Side-chain replacements in a nanobody against a Synechococcus protein

The target was a DUF2555 domain-containing protein from an unclassified Synechococcus.

Target sequence: MGPASITPEQLEAFDEVGIAELARRLEEDDYPTPFAGLGDWHLLRALAIHRPELVKPYVHLVDQEPFDEE

Starting nanobody, numbered sequentially along the chain: QVQLVESGGGLVQAGGSLRLACIASGRTSDLWGMAWFRQAPGKEREFVAAIKLRSGSTYYGESVKGRFTISRDNAKNTVYLQMNRLKPEDTAVYFCAAAGRLLFGYETEGAYDFWGQGTQVTVSS

All structures and outcomes were computed predictions, and none was confirmed by experiment.

In the first trial, with F104G included, the binder was predicted to underperform its parent, the best design so far. Phe104 in CDR3 had packed against target Leu26, Phe35, Gly37, Leu38, Trp41 and Pro66. Glycine probably left this hydrophobic patch uncovered, and the variant could not be placed reliably.

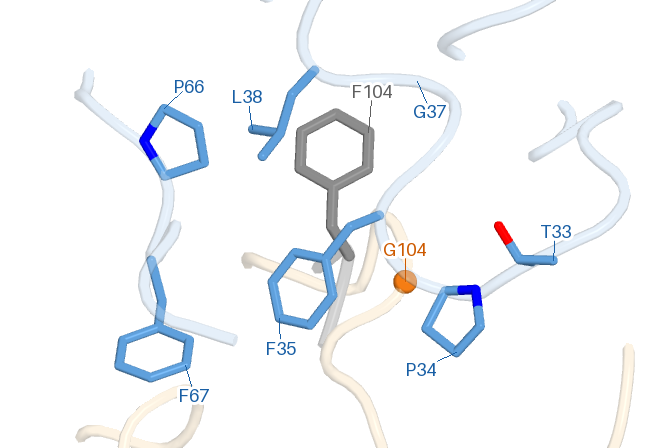
F104G on the parent's pose near target Phe35, Leu38 and Pro66, with the old side chain gray, the new one orange and target residues blue. Dashes in these pictures mark polar contacts in a single prediction; the description keeps to bonds found in a majority of the models.

The pair R54H and T108S was a predicted loss for binding. Arg54 in CDR2 had formed a salt bridge with target Glu27, while Thr108 in CDR3 had rested on target Phe67. Histidine is shorter and mostly uncharged, and serine lacks threonine's methyl group, but no dependable pose emerged and neither could be blamed alone.

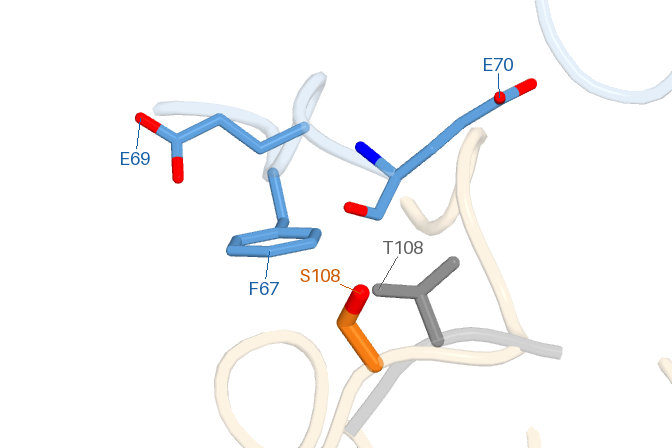
T108S beside target Phe67, Glu69 and Glu70.

Introducing L102S lowered predicted binding. Leu102 in CDR3 had only grazed target Leu26, Trp41, Leu61 and Pro66. The variant's pose was uncertain, though a small polar group plausibly suited these nonpolar surroundings poorly.

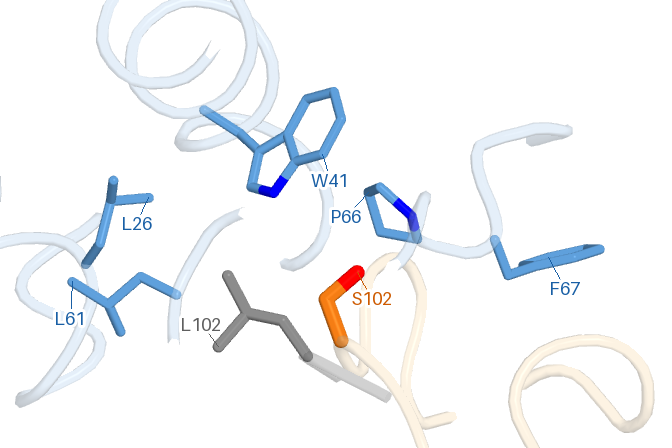
L102S on the parent's pose near target Leu26, Trp41, Leu61 and Pro66.

Carrying G110Q, the binder was expected to bind less readily. Gly110 in CDR3 had made only slight contact with target Phe67, too little to explain the result, and the glutamine variant had no reliable placement.

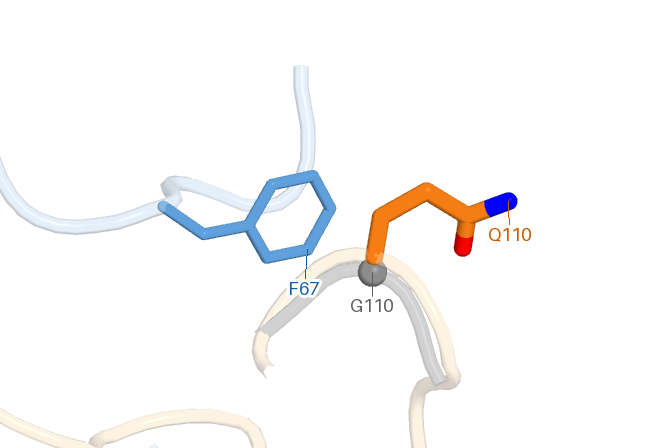
G110Q beside target Phe67.

With G110N in place, the binder was predicted to fall short of the parent, again without a settled pose. Since amides of both lengths fared worse, the loop may have needed glycine's small size or backbone freedom beside target Phe67.

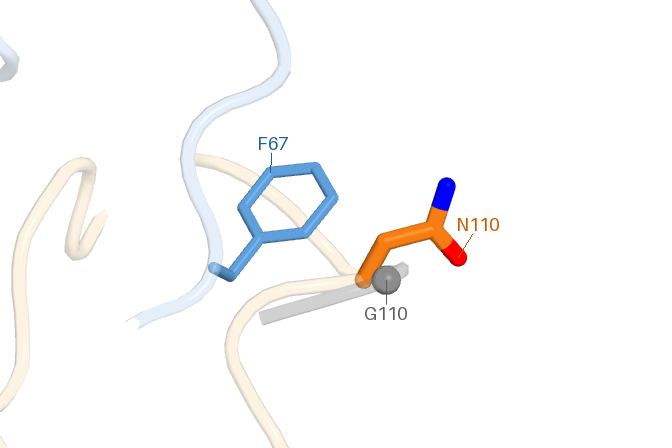
G110N beside target Phe67.

F104I counted as a loss for computed binding, and its pose was unresolved. Isoleucine kept the position hydrophobic, but its branched side chain probably could not span the patch around target Leu38, Trp41 and Pro66 as the flat ring had.

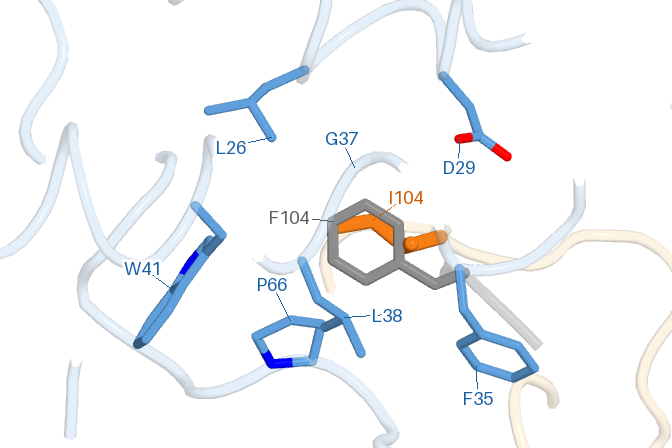
F104I among target Leu26, Phe35, Leu38, Trp41 and Pro66.

Introducing G105Y raised predicted binding, and the variant became the parent. Gly105 in CDR3 had merely brushed target Pro34 and Phe35, whereas tyrosine packed against Pro34, Leu38, Phe67, Asp68 and Glu69. Binder Phe104 traded Phe35 for Pro34, which binder Tyr106 released. The new ring apparently filled unused space, with a hydroxyl suited to its polar edge.

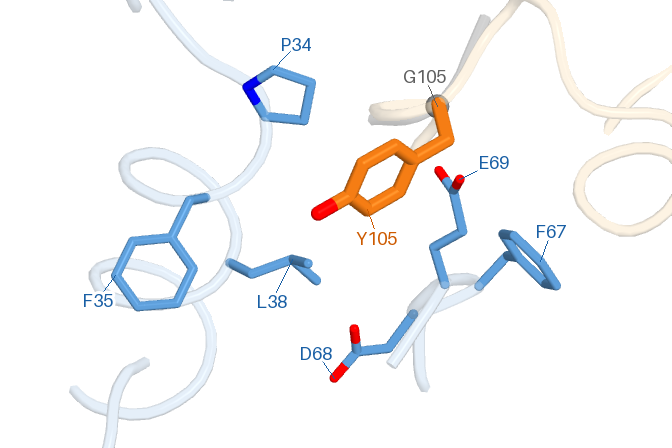
G105Y among target Pro34, Leu38, Phe67, Asp68 and Glu69.

Given A111F, the binder was expected to bind far less readily. Ala111 in CDR3 had already packed against target Phe67, so a phenyl ring probably crowded a close fit. No trustworthy pose was available to confirm this.

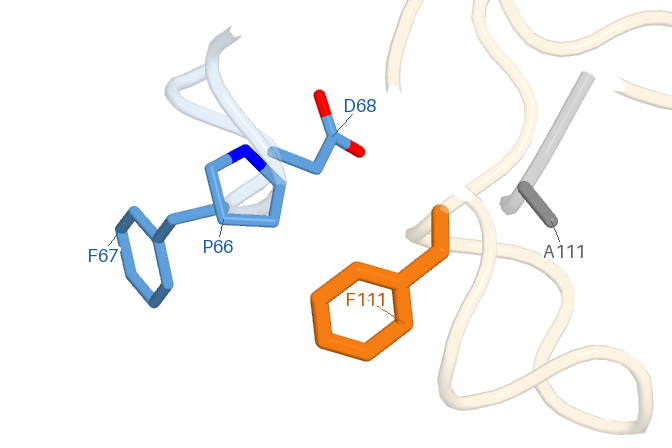
A111F near target Pro66, Phe67 and Asp68.

With W32R included, the binder was predicted to outbind the parent, which it replaced. Trp32 in CDR1 had leaned on target Leu61. Arginine instead formed salt bridges with target Glu27 and Asp29 and hydrogen bonds to Gln64 and the Glu27 backbone, suggesting that this acidic area preferred a cationic donor. Elsewhere, binder Leu102 gained a backbone hydrogen bond with target Gln64, while binder Tyr59 lost its hydrogen bond to Asp29.

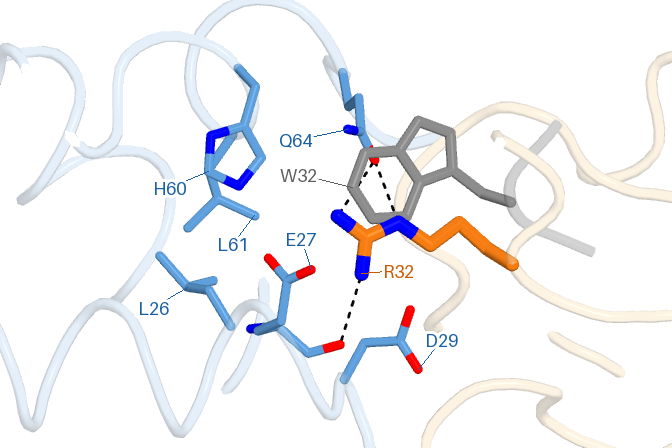
W32R near target Glu27, Asp29, Leu61 and Gln64.

Y105L amounted to a predicted loss for binding. Leucine kept tyrosine's contacts with target Pro34, Phe67, Asp68 and Glu69 and also touched Leu38. However, binder Thr108 lost a hydrogen bond to target Glu69, and binder Leu102 lost contact with Leu26. The ring may therefore have helped to position its neighbors.

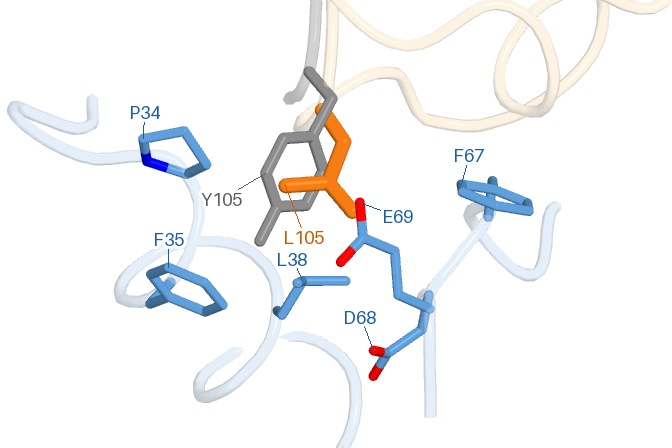
Y105L among target Pro34, Leu38, Phe67, Asp68 and Glu69.

Introducing K52L and T108S together raised predicted binding, and both were carried forward. Leu52 in CDR2 still packed on target Asp29 but lacked lysine's hydrogen bond to its backbone. Ser108 kept threonine's contact with target Phe67 and hydrogen bond to Glu69, and now packed against Glu69 too. Binder Arg54 gained a hydrogen bond to the target's Glu27 backbone, while binder Arg32 lost its Glu27 salt bridge. Neither replacement was tested alone, so the credit could not be divided.

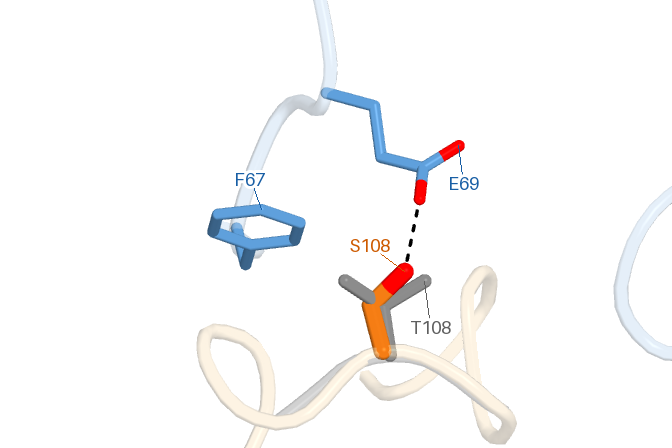
T108S beside target Phe67 and Glu69, with the earlier binder laid onto the new pose.

Bearing F104W, the binder was expected to bind much less readily and had no credible pose. Phe104 had been nestled among target Pro34, Gly37, Leu38, Trp41 and Pro66, where an indole was probably too large. Together with the glycine and isoleucine results, this suggested a site selective for both size and shape.

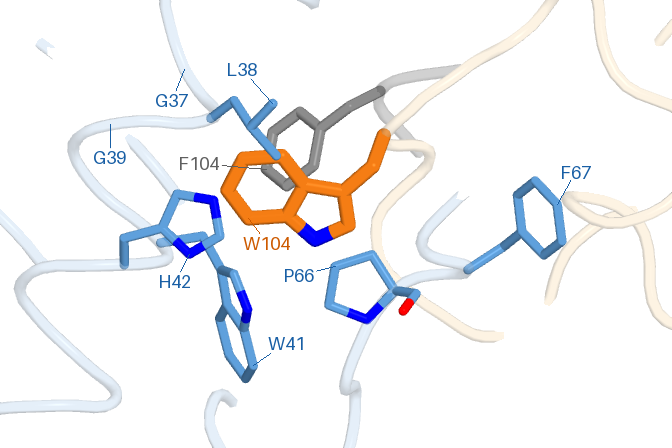
F104W on the parent's pose near target Gly37, Leu38, Trp41 and Pro66.

With S108D present, the binder was predicted to trail the parent badly, and its placement was uncertain. Ser108 had packed on target Phe67 and hydrogen-bonded to Glu69. Aspartate replaced the hydroxyl with a negative charge that Glu69 would likely repel.

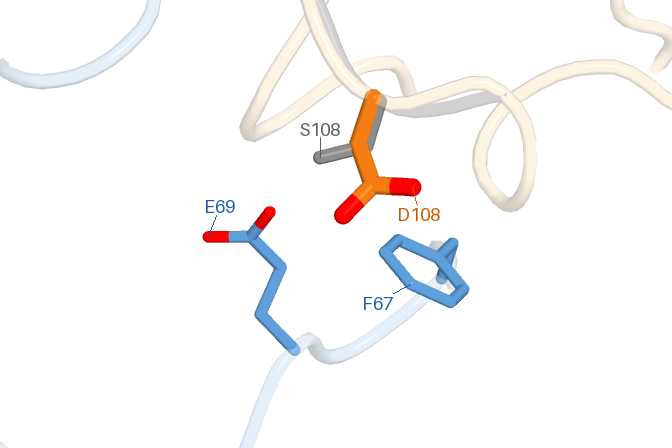
S108D on the parent's pose beside target Phe67 and Glu69.

R32K was a large loss for computed binding and left the pose in doubt. Arg32 had formed a salt bridge with target Asp29 and hydrogen bonds to Gln64 and the backbone of Leu26 and Glu27. Lysine preserved the charge, but its amine probably could not bridge these partners as the broad guanidinium group did.

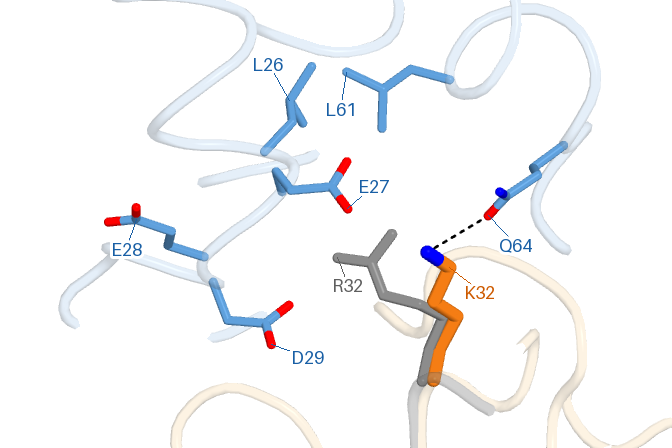
R32K near target Leu26, Glu27, Asp29 and Gln64.

Introducing L102N and Y106W sharply lowered predicted binding. Leu102 had packed on target Trp41 and Pro66 and shared a backbone hydrogen bond with Gln64, while Tyr106 in CDR3 had covered target Pro34 and Phe35. Added polarity at 102 would echo the serine result, but with no firm pose, added bulk at 106 could equally have been responsible.

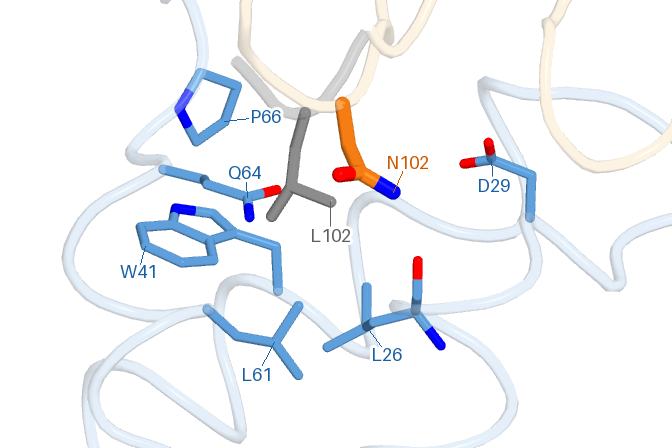
L102N on the parent's pose near target Trp41, Gln64 and Pro66.

Carrying R101P and Y105I, the binder was expected to bind far less readily and could not be positioned with confidence. Arg101 in CDR3 had lain along target Gln64, Glu65 and Phe67, and Tyr105 against Phe35, Leu38, Phe67, Asp68 and Glu69. Proline may have distorted the loop, and isoleucine, like leucine earlier, removed the ring, but their effects were inseparable.

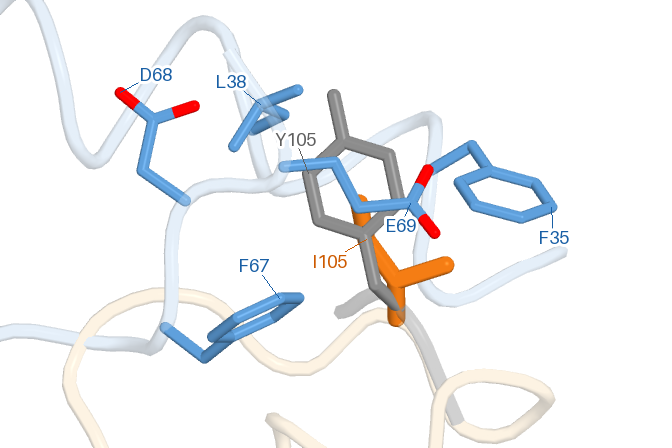
Y105I on the parent's pose near target Phe35, Leu38, Phe67, Asp68 and Glu69.

The best design overall combined W32R, K52L, G105Y and T108S. It had a confidently modelled interface and was predicted to bind far better than the starting nanobody.

Final sequence: QVQLVESGGGLVQAGGSLRLACIASGRTSDLRGMAWFRQAPGKEREFVAAILLRSGSTYYGESVKGRFTISRDNAKNTVYLQMNRLKPEDTAVYFCAAAGRLLFYYESEGAYDFWGQGTQVTVSS

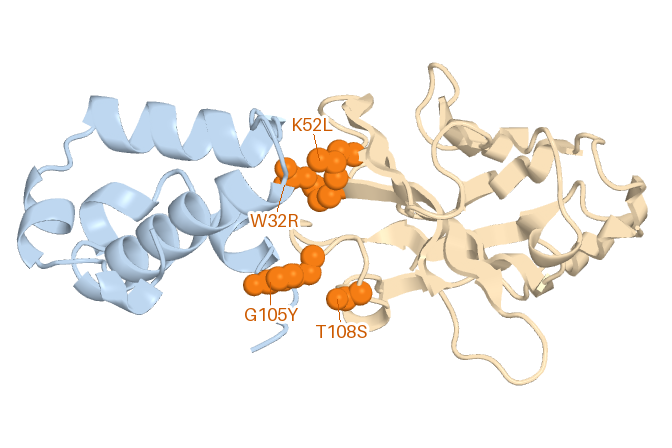
The final complex, with the target pale blue, the binder pale orange and side chains differing from the start as orange spheres.

The predictions favored a binder that covered the target's hydrophobic patch with CDR3 and met its acidic stretch with arginines. Around target Leu38, Trp41 and Pro66, they preferred phenylalanine at binder position 104 and leucine at 102, with tyrosine at 105 extending toward Phe67, Asp68 and Glu69. Near target Glu27 and Asp29, they preferred arginine at 32. Arg54, Arg101 and Tyr106 also carried the binder's interface, although they were replaced only in pairs with other residues, and Leu52 was favored only in combination with Ser108. Beside target Phe67 and Glu69, small residues fared best: a neutral hydroxyl at 108, glycine at 110 and alanine at 111.

The predictions argued against resizing or reshaping the side chain at 104, removing the ring at 105, making 102 polar, adding bulk at 110 or 111, placing an acid at 108, and treating lysine as equivalent to arginine at 32.